# Mutating a nanobody against an HMA domain

The target is an HMA domain-containing protein from Bacillota.

Target sequence: MKIIVNVAMKQDDIIKTVEAVEGLEAKFIEKKGLKLYFEVNESQKDPAAYVKKVLKAVPQYGALYYAVENVK

Starting nanobody, the first parent: QVQLQESGGGLVQPGGSLRLSCAASGSIFRLLAMGWYRQAPGKQREQVATILGKGLALYADSVKGRFTISRDNAKNTVYLQMNSLKPEDTAVYYCNAFYLDYSGRFRDSWGQGTQVTVSS

Folding the sequences together gives this model.
């Protein structure tokens, strides 16, 4: 199962953060422009919403514009 | 309900060190983040350090290289090692936990705070 984080800034930090999220076992796959692709386990019904909640709790990302999407 | 118990604050001379501890107790399904914030008189509360469940540590620029956050996963406890303390580090330090409860809801808990005073 895959998710996309769409973000222009702090991409390297975002990659480390997503891979550090407990309960998701995310692994970074590749970057295509502003889109960061991750493989995630199926432990979460809505892994994109889960990741977004955790990112919102990181103060360093409070001023960033980003989206998190599930891949079909 | 999750309760956070801080300890380790006090009075210290500039250049000194302190180590803060914060233990989380209560019904936690999954601990997502723990960290430290501080508030000086007349200022807004600011982030100091955050540690994620797999150990990634994130710091405010003002404390990088001087402060180290660490976590004991077995005890749901975080520590903040504060070295090379400066008068501008004087504040009440608050522990924070961001977690999932057993109903799958995101929760945010705060400690009561511990005073750190850096004065000559």

Nothing here was tested at the bench: the structures and the effects on binding alike are a model's predictions.

## Trial 1: L52T

I need a binder at least as good as the parent. Does the L52T variant clear that bar?

No, it is predicted to fall far short, so the parent stays. Counting straight along the chain, Leu52 is in CDR2, where it lies against the target's helix residues Thr17 and Ala20. For Thr52 the model finds no placement it trusts, so its contacts can't be read. A likely reason is that threonine is smaller and more polar than leucine, which suits a greasy contact less well.

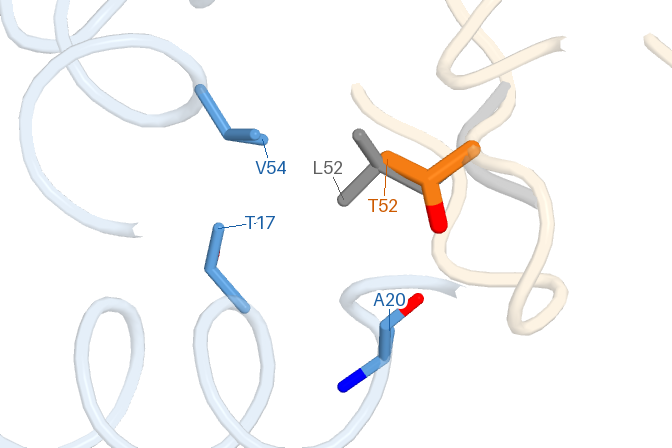
L52T laid onto the parent's pose, with the old side chain in gray, the new one in orange and the target's Thr17, Ala20 and Val54 in blue. In every panel, a dashed line is a polar contact in that particular model; the text goes by what most predictions agree on, which may be fewer bonds.

## Trial 2: L32Y + K54G

Up, down, or flat: predicted binding after L32Y + K54G?

Down, and by a large margin; the parent is kept. In the parent, Leu32 of CDR1 rests on the target's Val54, and Lys54 of CDR2 on its Ala20. Neither new residue gets a reliable placement. Glycine has no side chain to replace lysine's, and tyrosine is bulkier and more polar than leucine. Either change could do the harm, and the pair can't say which.

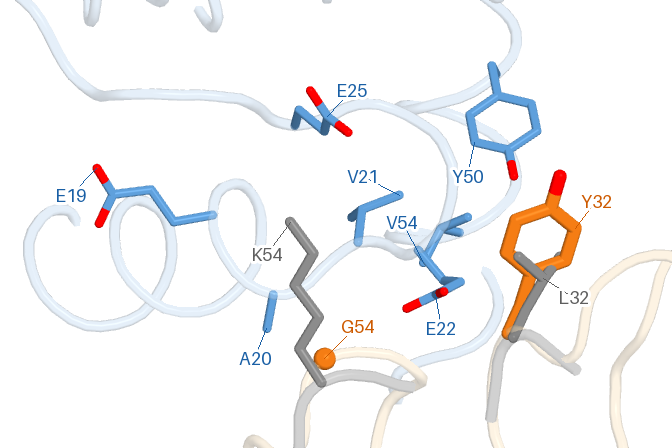
L32Y + K54G laid onto the parent's pose, near the target's Glu22, Glu25, Tyr50 and Val54.

## Trial 3: L31I + Y59G

Describe the change in predicted affinity resulting from L31I + Y59G.

Predicted affinity holds about steady, and the parent remains. Residue 31, in CDR1, only grazes the target's Glu22 as leucine and does the same as isoleucine. At the end of CDR2, Tyr59 makes a hydrogen bond to the target's Gln60 through its own backbone. Gly59 loses that bond and merely brushes Gln60. The flat result suggests that the tyrosine side chain contributes little here, though two mutations could also offset each other.

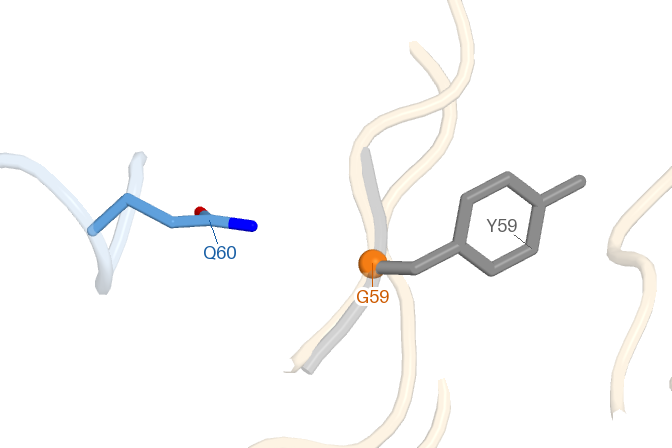
Close-up of Y59G beside the target's Gln60.

## Trial 4: L31Y

What does L31Y do to the binder's affinity for the target?

It lowers it, by prediction, so the parent stays. Tyr31 skims the target's Glu22 just as Leu31 does, so the larger aromatic ring finds no new partner. Elsewhere, the backbones of the binder's Lys54 and the target's Ala20 gain a hydrogen bond, which would not be expected to hurt. The contacts leave the drop unexplained.

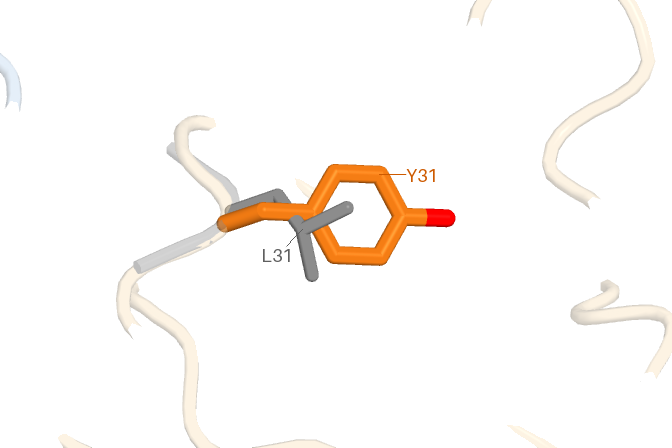
Close-up of L31Y, where no target residue is close enough to be drawn.

## Trial 5: L56Y

Does L56Y compromise recognition of the target?

No, recognition is predicted to improve, and Tyr56 is carried into the new parent. Leu56, in CDR2, lies along the target's first helix, against Lys16, Thr17 and Ala20. Tyr56 gives up Ala20 but reaches Asp13, adding a hydrogen bond while staying against Lys16 and Thr17. Tyrosine probably suits this polar stretch because it pairs a broad ring with a hydroxyl. Nearby, the binder's Leu58 also gains contact with the target's Gln60 and Tyr61.

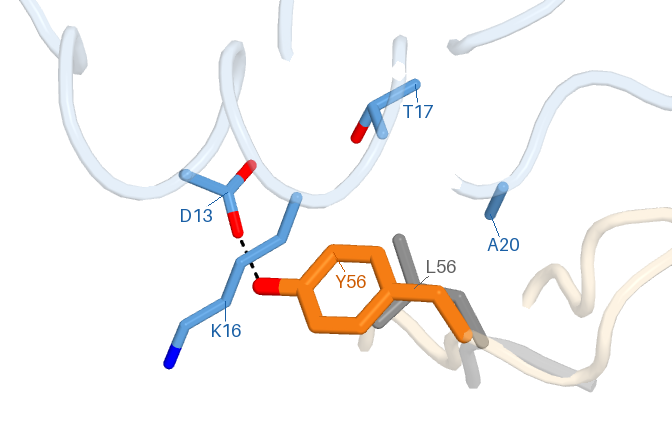
Close-up of L56Y with the target's Asp13, Lys16, Thr17 and Ala20.

## Trial 6: A33V + G53S

I need a binder at least as good as the parent. Does the A33V + G53S variant clear that bar?

Yes, and it is predicted to surpass it; both mutations join the parent. Ala33, in CDR1, has no lasting contact with the target, while Val33 lightly touches Val54 and Ala57 on the second helix. In CDR2, Gly53 only skirts Ala20 and Glu22, but the side chain of Ser53 hydrogen-bonds to the backbone of both. The binder's Thr50 and Gln47 also gain contact with Gln60, while Leu32, Tyr59 and Leu100 each lose one. A small hydroxyl near exposed backbone is a plausible source of the gain, but the two mutations were not separated.

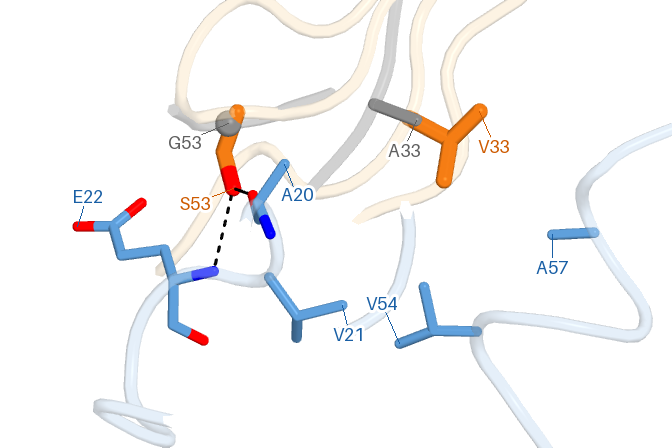
Close-up of A33V + G53S with the target's Ala20, Glu22, Val54 and Ala57.

## Trial 7: R30N + T50F

Up, down, or flat: predicted binding after R30N + T50F?

Down; the parent stays. Arg30, in CDR1, lies against the target's Glu22 and Gly23 and hydrogen-bonds to Tyr50. Asn30 keeps Glu22, with a hydrogen bond to its backbone, but loses the other two. In CDR2, Thr50 touches Pro59 and hydrogen-bonds to Gln60; Phe50 keeps only the proline. Phenylalanine's side chain can't form that hydrogen bond, and asparagine lacks arginine's positive charge. Either loss may matter, and the trial doesn't divide the blame.

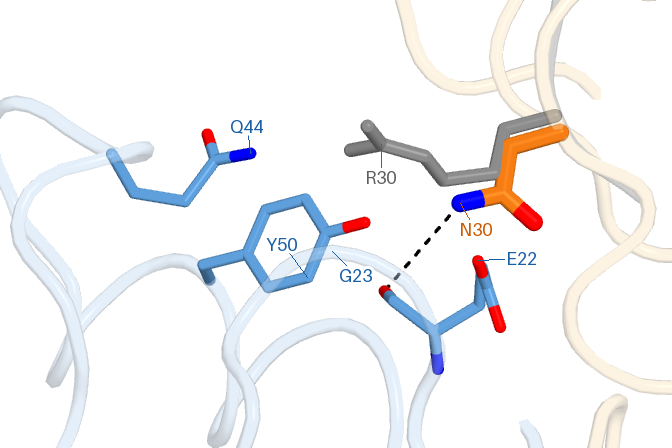
Close-up of R30N with the target's Glu22, Gly23, Gln44 and Tyr50.

## Trial 8: F29Y + L52I

Describe the change in predicted affinity resulting from F29Y + L52I.

Predicted affinity rises, and both mutations enter the parent. Residue 29, in CDR1, has no lasting contact with the target as either phenylalanine or tyrosine. Ile52 keeps Leu52's contacts with Thr17 and Ala20 and adds Val21, where the helix gives way to a loop. The binder's Ser53 also now rests on Glu22. The extra nonpolar contact with Val21 probably helps, although an indirect effect of Tyr29 can't be excluded.

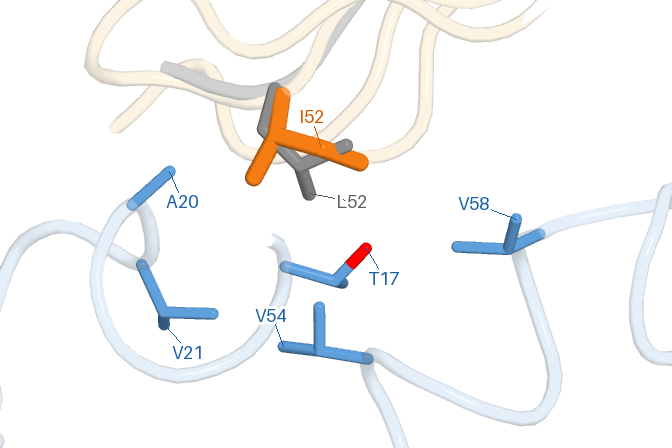
Close-up of L52I with the target's Thr17, Ala20, Val21, Val54 and Val58.

## Trial 9: R30P

What does R30P do to the binder's affinity for the target?

Nothing meaningful: predicted affinity holds about steady, and the parent remains. That is surprising on contacts alone. In this parent, Arg30 lies against Glu22 and Gly23, forms a salt bridge with Glu42 and hydrogen-bonds to Tyr50. Pro30 just grazes Glu22. Meanwhile the binder's Val33 gains contact with Val58, and its Phe98 with Val54. Those nonpolar gains may offset the lost polar ones.

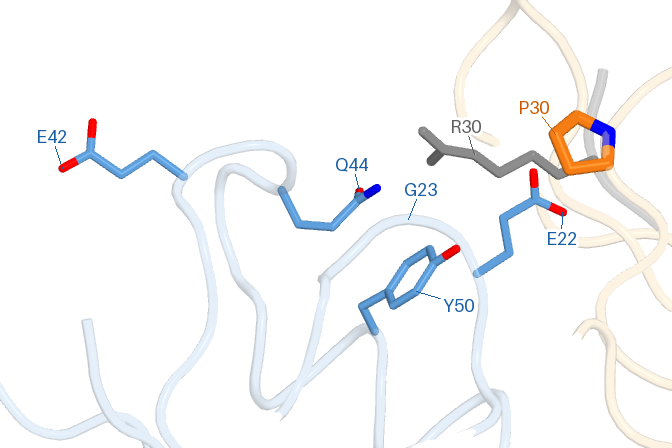
Close-up of R30P with the target's Glu22, Gly23, Glu42, Gln44 and Tyr50.

## Trial 10: Y56L

Does Y56L compromise recognition of the target?

Yes, recognition is predicted to suffer, so Tyr56 stays in the parent. Leu56 still covers Lys16 and Thr17 and regains Ala20, but it loses Asp13 altogether, hydrogen bond included. The binder's Leu58 also lets go of Val58 and Tyr61. This reverses the L56Y mutation in a changed background, and the prediction again favors tyrosine. Leucine has no polar group to offer Asp13, which is the likely reason.

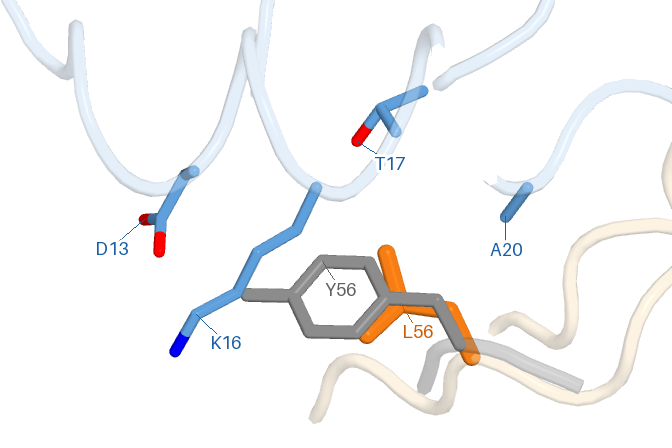
Close-up of Y56L with the target's Asp13, Lys16, Thr17 and Ala20.

## Trial 11: S53M + Y59W

I need a binder at least as good as the parent. Does the S53M + Y59W variant clear that bar?

No, it is predicted to fall short, and the parent stays. Met53 still leans on the target's Glu22, but the hydrogen bonds from Ser53 to the backbone of Ala20 and Glu22 are gone. Trp59 brushes Gln60 no more firmly than Tyr59 does. The lost hydrogen bonds are the clearest change, since methionine's side chain is a poor substitute for a hydroxyl, but the mutations were made together.

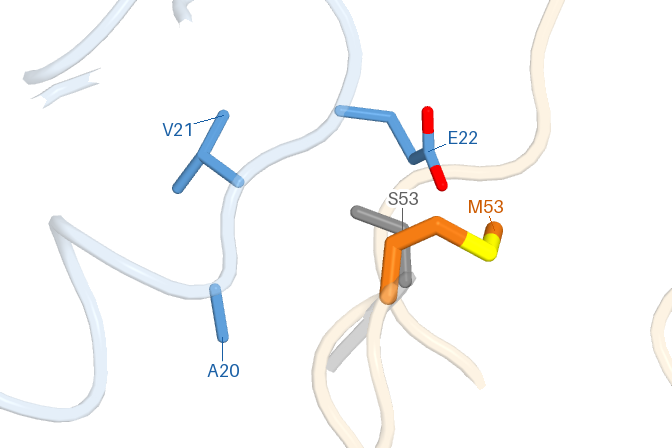
Close-up of S53M with the target's Ala20, Val21 and Glu22.

## Trial 12: R30E + Y56G

Up, down, or flat: predicted binding after R30E + Y56G?

Down, and steeply; the parent is kept. Glu30 sits against the target's Glu22, placing two negative charges close together where Arg30 had offered a positive one. Gly56 has no side chain to reach Asp13, Lys16 or Thr17, and only skims Ala20. Leu58 loses Val58 and Tyr61 as well, while Lys54 gains contact with Glu22. Charge repulsion and the missing tyrosine are both plausible causes, and their shares are unknown.

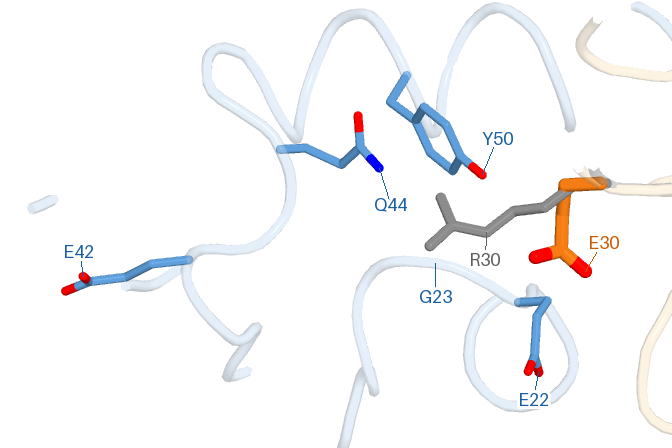
Close-up of R30E with the target's Glu22, Gly23, Glu42, Gln44 and Tyr50.

## Trial 13: L100I

Describe the change in predicted affinity resulting from L100I.

Predicted affinity stays about level, and the parent remains. Leu100, in CDR3, lightly touches the target's Tyr50, and Ile100 settles against it more fully. The two side chains are equally nonpolar and the same size, so a small effect is unsurprising. The firmer contact brings no clear predicted benefit.

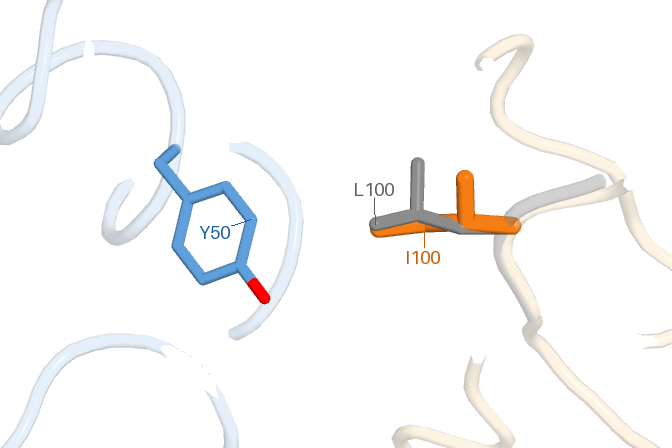
Close-up of L100I beside the target's Tyr50.

## Trial 14: I52M + Y59D

What does I52M + Y59D do to the binder's affinity for the target?

It lowers it, by prediction, so the parent stays. Met52 holds on to Thr17 and Ala20 but trades Val21 for Val58. Asp59 just brushes Gln60, as Tyr59 does. The binder's Leu58 gains a hydrogen bond to Gln60 through its own backbone, while Ser53 no longer rests on Glu22. Methionine's longer, more flexible chain may fit less well than isoleucine's, but the new negative charge at 59 could also contribute.

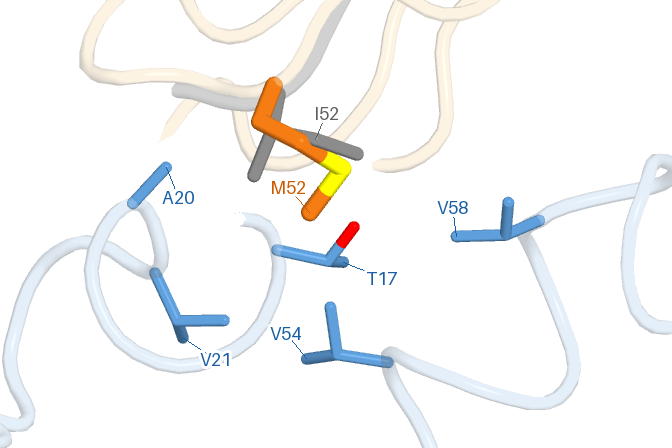
Close-up of I52M with the target's Thr17, Ala20, Val21, Val54 and Val58.

## Trial 15: F98V + L100P

Does F98V + L100P compromise recognition of the target?

No, recognition is predicted to be about unaffected, and the parent remains. Phe98, in CDR3, covers Lys53 and Ala57 on the second helix; the smaller Val98 keeps only Ala57. Pro100 loses the light touch on Tyr50. Arg30 also lets go of Gly23 and Tyr50. In exchange, Leu32 reaches Tyr50, Lys54 reaches Glu22 and Phe106 reaches Val54. These gains may balance the losses.

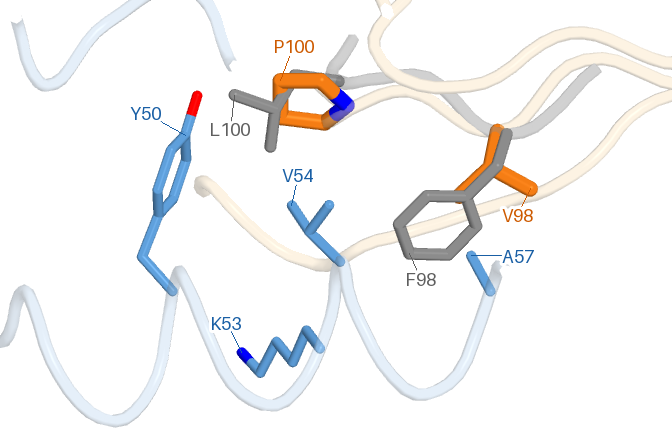
Close-up of F98V + L100P with the target's Tyr50, Lys53, Val54 and Ala57.

## Trial 16: S53V + F98W

I need a binder at least as good as the parent. Does the S53V + F98W variant clear that bar?

No, it is predicted to fall short, and the parent stays. Val53 has no lasting contact with the target, so both of Ser53's backbone hydrogen bonds disappear. Trp98 keeps Ala57 but not Lys53. Lys54 loses its backbone hydrogen bond with Ala20 and its salt bridge with Glu25, and Ile52 loses Val21. Valine can't hydrogen-bond through its side chain, which probably contributes, though tryptophan's part is unresolved.

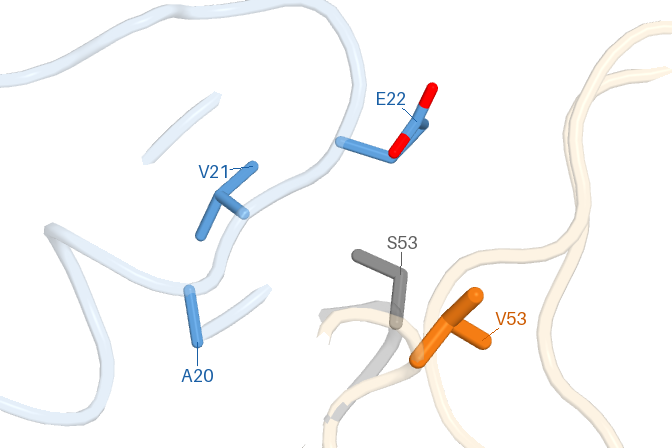
Close-up of S53V with the target's Ala20, Val21 and Glu22.

## Trial 17: S53Q + F98Y

Up, down, or flat: predicted binding after S53Q + F98Y?

Down, by a large margin; the parent stands. Gln53 hydrogen-bonds to both the backbone and the side chain of Glu22, but loses Ala20. Tyr98 keeps Ala57 and drops Lys53, and Arg30 loses Gly23. Glutamine's extra length may suit this tight spot less well than serine, but the contacts don't account for so large a fall.

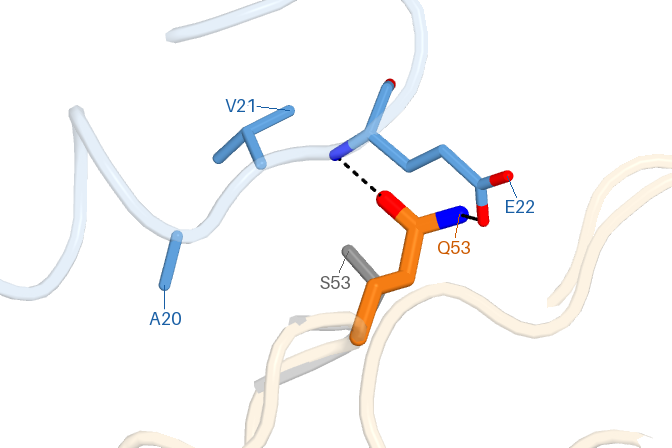
Close-up of S53Q with the target's Ala20, Val21 and Glu22.

## The best design

The overall best is the parent that emerged from trial 8. It carries F29Y + A33V + L52I + G53S + L56Y and is predicted to bind far better than the starting nanobody.

Best design: QVQLQESGGGLVQPGGSLRLSCAASGSIYRLLVMGWYRQAPGKQREQVATIISKGYALYADSVKGRFTISRDNAKNTVYLQMNSLKPEDTAVYYCNAFYLDYSGRFRDSWGQGTQVTVSS

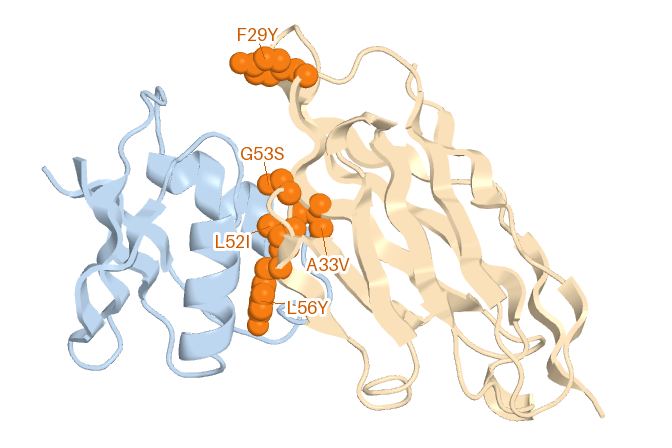
The whole complex, with the target in pale blue, the binder in pale orange and the side chains that differ from the start as orange spheres.

## What this target wants from a binder

The predictions favor a CDR2 that follows the end of the target's first helix and the loop after it. Position 56 has the clearest preference: tyrosine, which reaches Asp13, beats leucine in both direct comparisons. Position 52 wants a nonpolar side chain that covers Thr17 and Ala20. Isoleucine, which adds Val21, looks best, threonine is poor, and methionine appears only in a losing pair.

At position 53, small and polar looks right. Serine arrived in a winning pair, while methionine, valine and glutamine all sat in losing ones. Lys54 suits the acidic surroundings, with a salt bridge to Glu25, and its one replacement, glycine, was part of a heavy loss.

Around the second helix, Val33 and Phe98 supply nonpolar contact with Ala57. Position 98 tolerated valine alongside L100P, but tryptophan and tyrosine appear only in losing pairs. Thr50, Gln47 and Tyr37 cover Pro59, and the first two also hydrogen-bond to Gln60.

Some contacts matter less than they appear to. Arg30 makes several, yet proline does about as well there. A negative charge near Glu22 and Glu42 still looks unwise. Positions 59 and 100 seem forgiving of some changes, and tyrosine at 31 is best avoided, for reasons the contacts don't reveal.